A site formed by an exposed β-strand and a neighbouring helix poses a double chemical problem. The strand's backbone needs hydrogen-bond partners in the proper register, while the helix's nonpolar side chains need cover from water. Here a nanobody faced such a site on pyridoxamine 5'-phosphate oxidase from Salinicoccus. All structures and binding outcomes below were computed by a model, and none was measured at the bench.

Target sequence: METKKLMDEIDLILHTSKVGTMSTSSSPTVSEYMTYYIKDYALYTETEKNSPIISGIEHNPLVQITLGSDEQSDNHLEIMGETEVVTDREIIDWLAQEKGPLTVAADMVMLKIMALKVKLVGE

Starting nanobody: EVQLVESGGGVVQPGGSLRLSCAASGFTFGRYTMYWYRQAAGIERELIASISDGGDTDYADSVKGRFTISRDNSENTMYLQMNSLRAEDTGLYYCVKLSITRLSRRTYELVFHWGQGTLVTVSS

This is the structural model for those sequences.
């Protein structure tokens, strides 16, 4: 598979499979289903500030994300990424627009994930 | 620790030229295929050029004939010569070390190391 075709397939999954699990690299591992939004080569998501995910990434910012294809294709992505809490107001406003009128309310935290490793898994 | 540091970005008029550099450290530079990616505002990253450890090159259709990738293994540096620049070439240009491993017939593993990017702005 040529590099461009491989990258196009990854981009397709990212744009069509917006919900997946995030698992922390903490001990014990914490996992949560999340919705992802893509901007500027990074994934963005949100969770509650008291989520065990937040405690997990404070110790180790590395996370594993699984974005599945539908059952017909069997292809999915396993992404290892590095997280940080979003404080940039422009990014917060952009994400609120993508989600609709649900801005970051009290007790919500937005996370940015920079992908470090991507595995495209086929059957 | 892998480090990739881009330089040479700037503001240039349409039709102009720029030469980007990527200084690499923390790995055996000569053993890896190296890549240039770019990202214009509001769109996904685009792979624009690659150069193998043996010096073989490949280019995206959008830059073919205008851009030239090269490497100097003795200086651990990759270059991108950009000629005949157009407005659509505006964006953040990244040096990337990408390892692509086929684990099976249908399973691939990509490992990315990204520089911080250098900004190229093409405007009159």
């Amino acid at each position: 598979m040529e590099t461009k075709k491989l990258m196009d397939e990854i981009d397709l999954i990212l744009h069509t499979s917006k919900v997946g699990t995030m698992s922390t690299s903490s001990s014990p591992t914490v996992s949560e289903y999340m919705t992802y939004y893509i901007k500027d080569y990074a994934l963005y998501t949100e969770t509650e500030k008291n989520s065990p995910i937040i405690s997990g990434i404070e110790h180790n910012p590395l996370v594993q994300i699984t974005l599945g294809s539908d059952e017909q294709s069997d292809n999915h992505l396993e992404i290892m990424g590095e997280t940080e809490v979003v404080t940039d107001r422009e990014i917060i406003d952009w994400l609120a627009q993508e989600k609709g009128p649900l801005t970051v309310a009290a007790d919500m935290v937005m996370l940015k994930i920079m992908a470090l490793k991507v595995k495209l898994v086929g059957e | 620790e892998v480090q990739l540091v881009e330089s040479g970005g700037g503001v240039v008029q349409p039709g102009g030229s720029l030469r980007l550099s990527c200084a690499a450290s923390g790995f055996t530079f000569g053993r890896y295929t190296m890549y240039w990616y770019r990202q214009a505002a509001g769109i996904e990253r685009e792979l624009i050029a690659s150069i193998s450890d043996g010096g073989d090159t490949d280019y995206a259709d959008s830059v073919k004939g205008r851009f030239t990738i090269s490497r100097d293994n003795s200086e651990n540096t990759m270059y991108l010569q950009m000629n005949s620049l157009r407005a659509e070439d505006t964006g953040l240009y990244y040096c990337v070390k990408l390892s692509i491993t086929r684990l099976s017939r249908r399973t691939y593993e990509l490992v990315f190391h990204w520089g911080q990017g250098t900004l190229v702005t093409v405007s009159s």

Numbering runs sequentially along each chain, without an antibody scheme, and residues belong to the binder unless assigned to the target.

At the start, CDR3 lay along the target strand. Arg106, Tyr108, Leu110 and Phe112 made backbone-to-backbone hydrogen bonds with target Gly122, Leu120, Val118 and Leu116, respectively, while Ile100, Tyr108 and Leu110 rested against the helix. Each mutant was made from the template, meaning the best design up to that point.

## Mutant 1: positions 107, 110 and 112

Changing threonine 107 to glutamine, leucine 110 to isoleucine and phenylalanine 112 to leucine gave a poorer predicted binder than the template. Thr107 had touched target Lys119 and Val121, Leu110 had covered target Leu6, Ile10 and Val118, and Phe112 had met target Leu116. The mutant could not be placed reliably, so its new contacts were unknown.

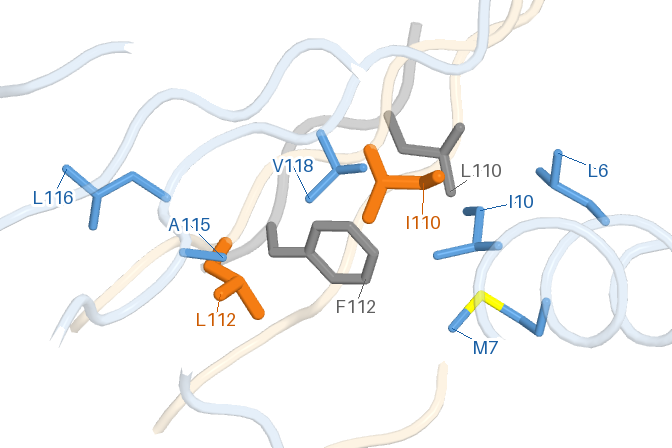
Leucine 110 to isoleucine and phenylalanine 112 to leucine, with old side chains gray, new ones orange, and target residues, including Leu6, Ile10 and Leu116, blue. In every panel, a dashed line is a polar contact in that particular model; the description keeps to bonds found in a majority of the models.

## Mutant 2: positions 107, 111 and 112

With threonine 107 to valine, valine 111 to proline and phenylalanine 112 to tyrosine, the design scored below the template. Val111 had leaned on target Lys117, between two backbone-paired residues. Proline restricts the backbone and may have disturbed that pairing, but no dependable complex emerged to show it.

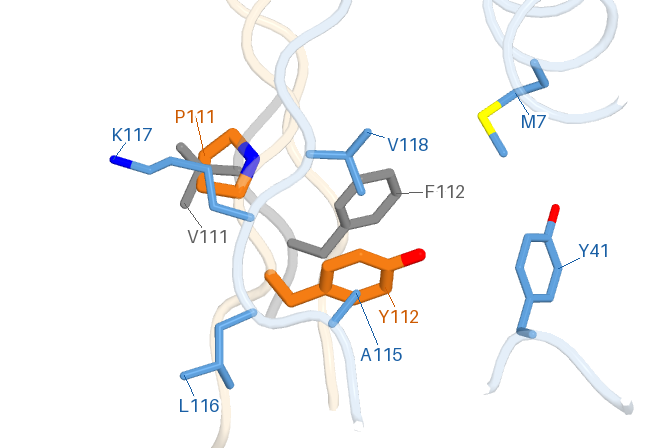
Phenylalanine 112 to tyrosine and valine 111 to proline, near target Ala115, Leu116 and Lys117.

## Mutant 3: positions 100, 108 and 112

Isoleucine 100 to alanine, tyrosine 108 to leucine and phenylalanine 112 to glutamine together scored about level with the template, which was retained. Ile100 had covered target Thr3 and Leu6, whereas alanine only grazed the former. Leu108 gave up target Met1 but reached target Met7 and Ile10. Gln112 kept the strand pairing and added a hydrogen bond to the backbone of target Ala115. Gains and losses may have cancelled.

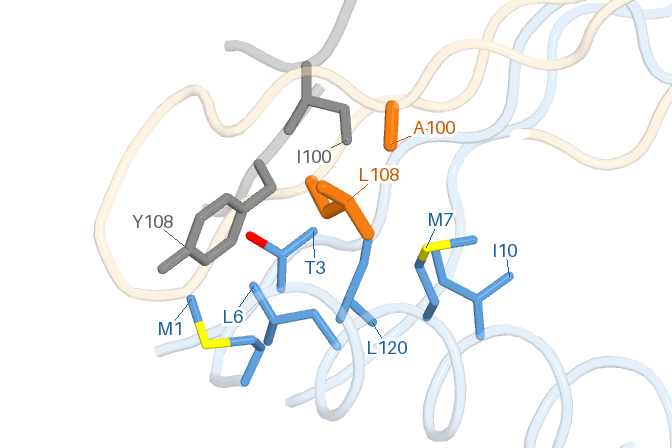
Tyrosine 108 to leucine and isoleucine 100 to alanine, with target Thr3, Leu6, Met7 and Ile10.

## Mutant 4: positions 103, 107 and 108

Combining leucine 103 to glutamine, threonine 107 to tyrosine and tyrosine 108 to tryptophan produced a poorer predicted binder. Leu103 and Thr107 had shared target Lys119, and Tyr108 had lain against target Met1 and Leu6. Two larger rings might have crowded the interface, although the mutant's placement was too uncertain to tell.

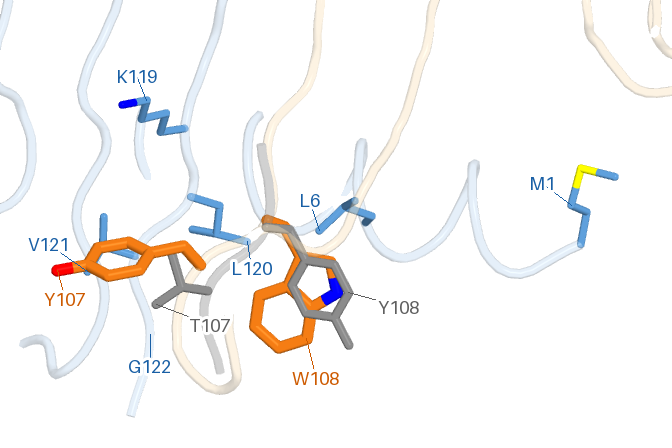
Tyrosine 108 to tryptophan and threonine 107 to tyrosine, beside target Met1, Leu6, Lys119 and Val121.

## Mutant 5: position 106

Arginine 106 to glutamine left predicted binding essentially unchanged and was not carried forward. Glutamine preserved the backbone bond to target Gly122, stayed against target Glu123 and added a hydrogen bond to that residue's backbone. Elsewhere, Leu98 met target Met7. The positive charge therefore seemed dispensable, even beside a glutamate.

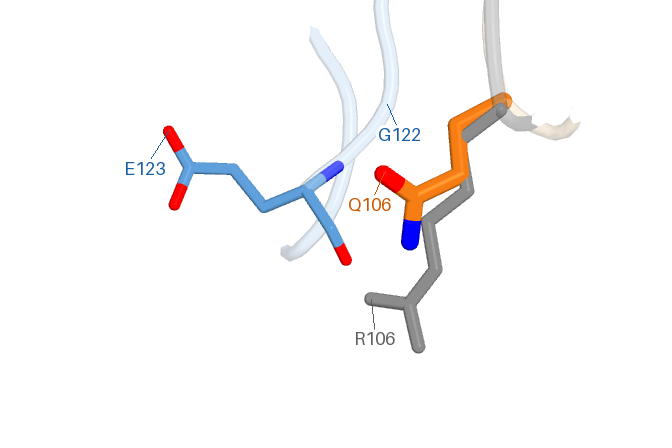
Arginine 106 to glutamine, next to target Gly122 and Glu123.

## Mutant 6: positions 29 and 105

The mutant carrying phenylalanine 29 to tyrosine and arginine 105 to serine scored above the template and replaced it. Neither position 29 in CDR1 nor position 105 in CDR3 touched the target consistently, before or after. The contacts thus left the gain unexplained, and neither change could be credited alone.

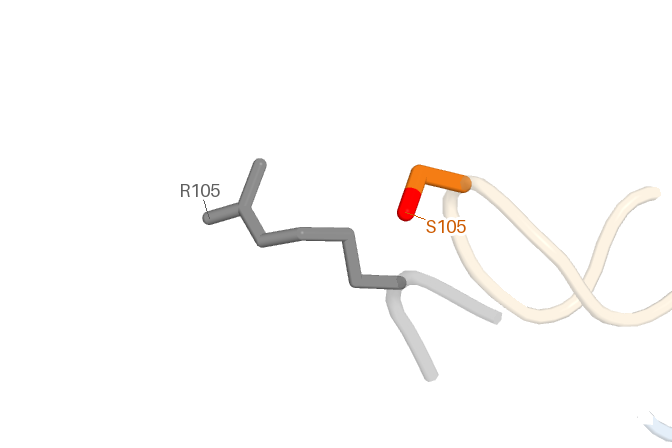
Arginine 105 to serine, with no target residue near enough to draw.

## Mutant 7: positions 100 and 108

Isoleucine 100 to leucine, paired with tyrosine 108 to glutamate, scored below the new template. Leu100 kept target Leu6 but exchanged target Thr3 for Met1 and Glu2. Glu108 held the backbone bond to target Leu120 while losing tyrosine's packing against it. Placing a carboxylate against nonpolar target Leu6 was a plausible cost, since charged groups give up their water reluctantly.

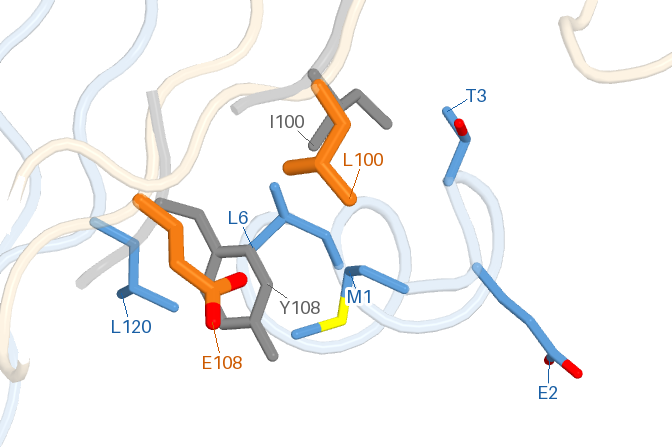
Tyrosine 108 to glutamate and isoleucine 100 to leucine, among target Met1, Glu2, Leu6 and Leu120.

## Mutant 8: positions 106, 107 and 110

Changing arginine 106 to tyrosine, threonine 107 to methionine and leucine 110 to isoleucine made a poorer predicted binder. Their backbone bonds survived, but Tyr106 lost target Glu123, and Met107 lost target Lys119, which Glu109 picked up. Ile110 kept the helix contacts and added packing on target Val118. Strand pairing alone was apparently insufficient to hold the score.

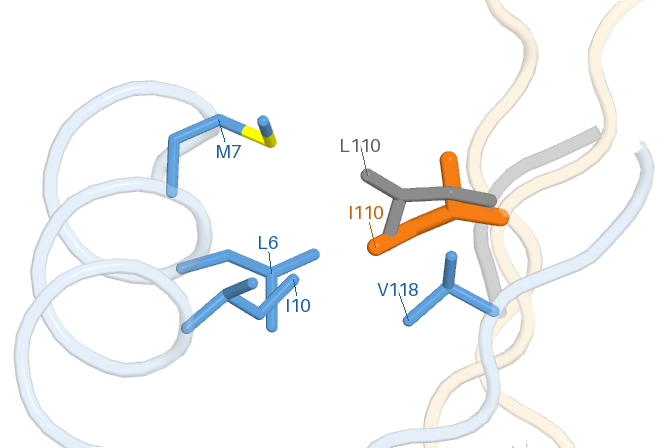
Leucine 110 to isoleucine, facing target Leu6, Met7, Ile10 and Val118.

## Mutant 9: positions 33 and 110

After threonine 33 to alanine and leucine 110 to alanine, the design fell below the template. Ala110 still paired with target Val118 but no longer reached target Leu6 or Ile10, probably leaving a hydrophobic gap. Position 33 in CDR1 lost its faint touch on target Thr3, and framework Glu44 lost a hydrogen bond to the backbone of target Asp88.

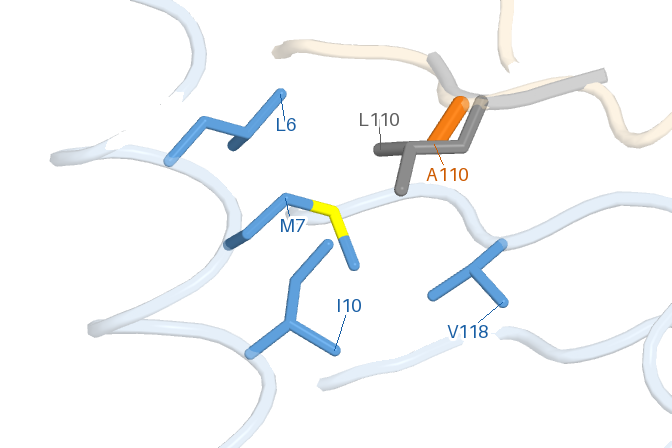
Leucine 110 to alanine, with target Leu6, Met7, Ile10 and Val118.

## Mutant 10: positions 103, 109 and 110

Leucine 103 to glutamine, glutamate 109 to glutamine and leucine 110 to valine yielded a far poorer predicted binder. In the template, Leu103 had brushed target Lys119, Glu109 had rested on target Lys117, and Leu110 had bridged strand and helix. Valine may have been too short for that role, but without a credible modelled complex the cause remained open.

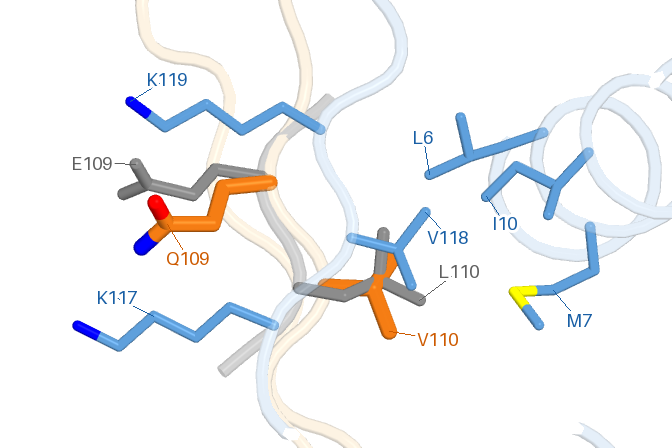
Leucine 110 to valine and glutamate 109 to glutamine, near target Leu6, Ile10, Lys117 and Lys119.

## Mutant 11: position 107

On its own, threonine 107 to valine scored roughly the same as the template, which stayed in place. Valine kept target Val121, while contact with target Lys119 passed to Glu109. Threonine and valine have nearly the same shape, so the hydroxyl appeared to contribute little.

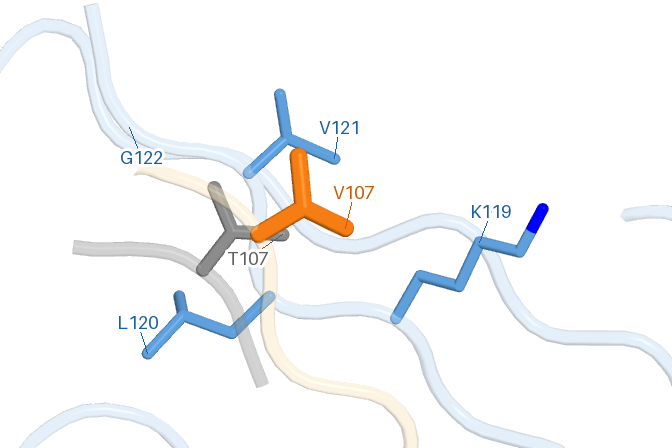
Threonine 107 to valine, alongside target Lys119 through Gly122.

## Mutant 12: position 33

Threonine 33 to isoleucine gave a better predicted binder, which became the template. Where threonine had only skimmed target Thr3, isoleucine settled against both Thr3 and Met7 of the target helix. Leu110 also shifted from target Leu6 to Met7, and Ile100 released target Thr3. The larger nonpolar side chain probably let CDR1 extend the hydrophobic cover begun by CDR3.

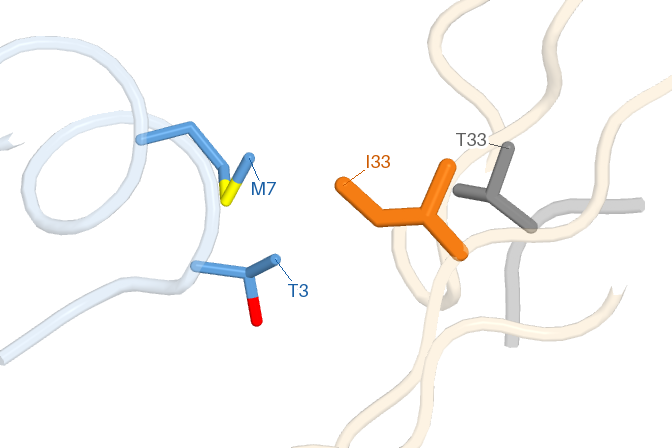
Threonine 33 to isoleucine, beside target Thr3 and Met7.

## Mutant 13: position 112

With phenylalanine 112 to valine, the mutant scored far below the template. Valine retained contact with target Ala115 and Leu116, including the backbone bond, so local contacts did not explain the size of the drop. Farther away, Glu44, Thr107 and Tyr108 lost packing on target Asp88, Lys119 and Leu120, respectively, though Glu109 gained the lysine. The short, β-branched side chain may have altered how the loop sat.

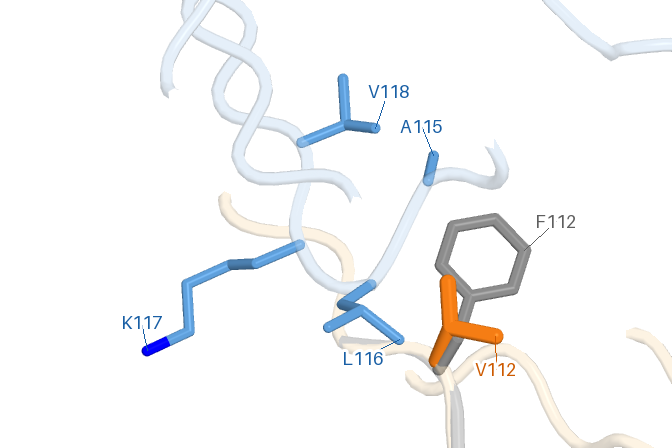
Phenylalanine 112 to valine, opposite target Ala115 through Val118.

## Mutant 14: position 100

The single change of isoleucine 100 to threonine made a poorer predicted binder. Threonine kept target Leu6 and added target Thr3, and the framework gained contacts with target Glu84 and Thr87. However, Tyr108, Glu109 and Leu110 lost packing on target Leu120, Lys117 and Met7, respectively. A hydroxyl may have suited this nonpolar patch poorly.

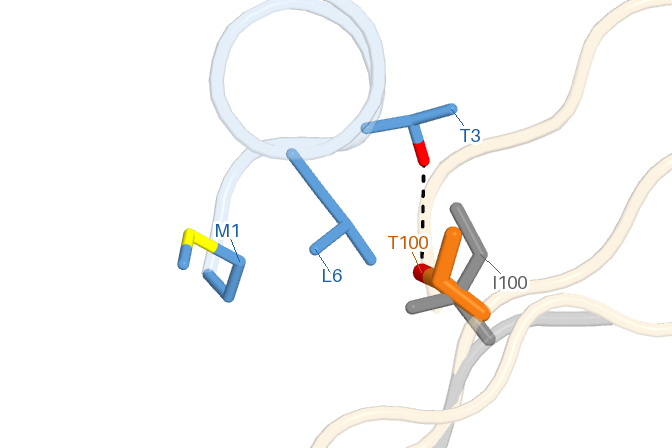
Isoleucine 100 to threonine, near target Met1, Thr3 and Leu6.

## Mutant 15: positions 98, 101 and 107

Together, leucine 98 to methionine, threonine 101 to serine and threonine 107 to valine scored above the template and were kept. Met98 lay on target Met7 as leucine had, position 101 still had no lasting contact, and position 107 moved from target Lys119 to Val121. Framework Glu44 and Arg45 engaged target Glu84, while Ile33, Glu44 and Tyr108 lost packing on target Met7, Asp88 and Leu120, respectively. Val107 had been neutral on an earlier template, but the source of this gain was not isolated.

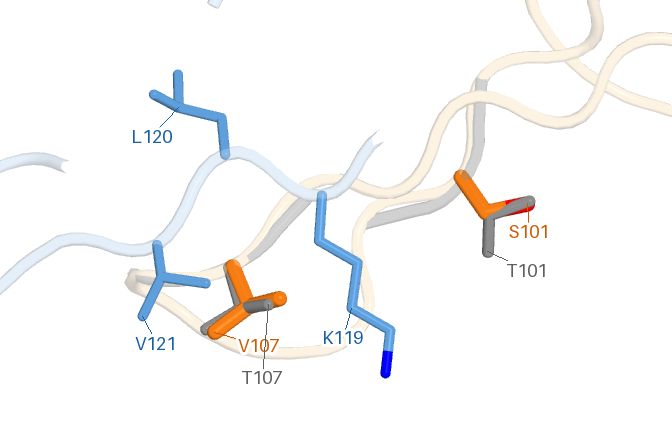
Threonine 107 to valine and threonine 101 to serine, with target Lys119, Leu120 and Val121.

## The resulting design

Mutant 15 was the best overall and a far better predicted binder than the start. It had accumulated Tyr29, Ile33, Met98, Ser101, Ser105 and Val107.

Final sequence: EVQLVESGGGVVQPGGSLRLSCAASGFTYGRYIMYWYRQAAGIERELIASISDGGDTDYADSVKGRFTISRDNSENTMYLQMNSLRAEDTGLYYCVKMSISRLSSRVYELVFHWGQGTLVTVSS

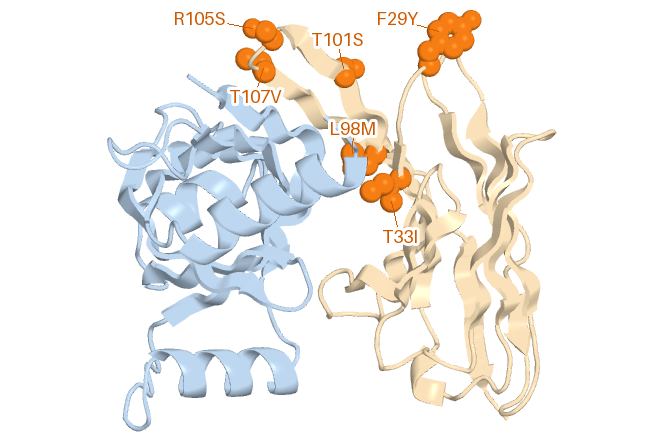
The whole final complex, with the target pale blue, the binder pale orange and side chains differing from the start as orange spheres.

The predictions favored a CDR3 paired with the target backbone through positions 106, 108, 110 and 112. In the confidently modelled final complex, the framework joined in: Arg45 formed salt bridges with target Glu82 and Glu84, and Tyr37 and Trp114 met target Met114, although these positions were never varied.

Toward the helix, the favored side chains were largely nonpolar: Ile33, Met98, Ile100, Tyr108 and Leu110. Single changes supported isoleucine over threonine at both 33 and 100 and, on the strand, strongly supported phenylalanine over valine at 112. Position 106 accepted glutamine and 107 accepted valine, while Ala100, Leu108 and Gln112 were tolerated as a set. The clearest things to avoid were Val112 and Thr100. Less certainly, because other changes accompanied them, the predictions disfavored glutamate at 108, proline at 111 and every tested replacement of Leu110.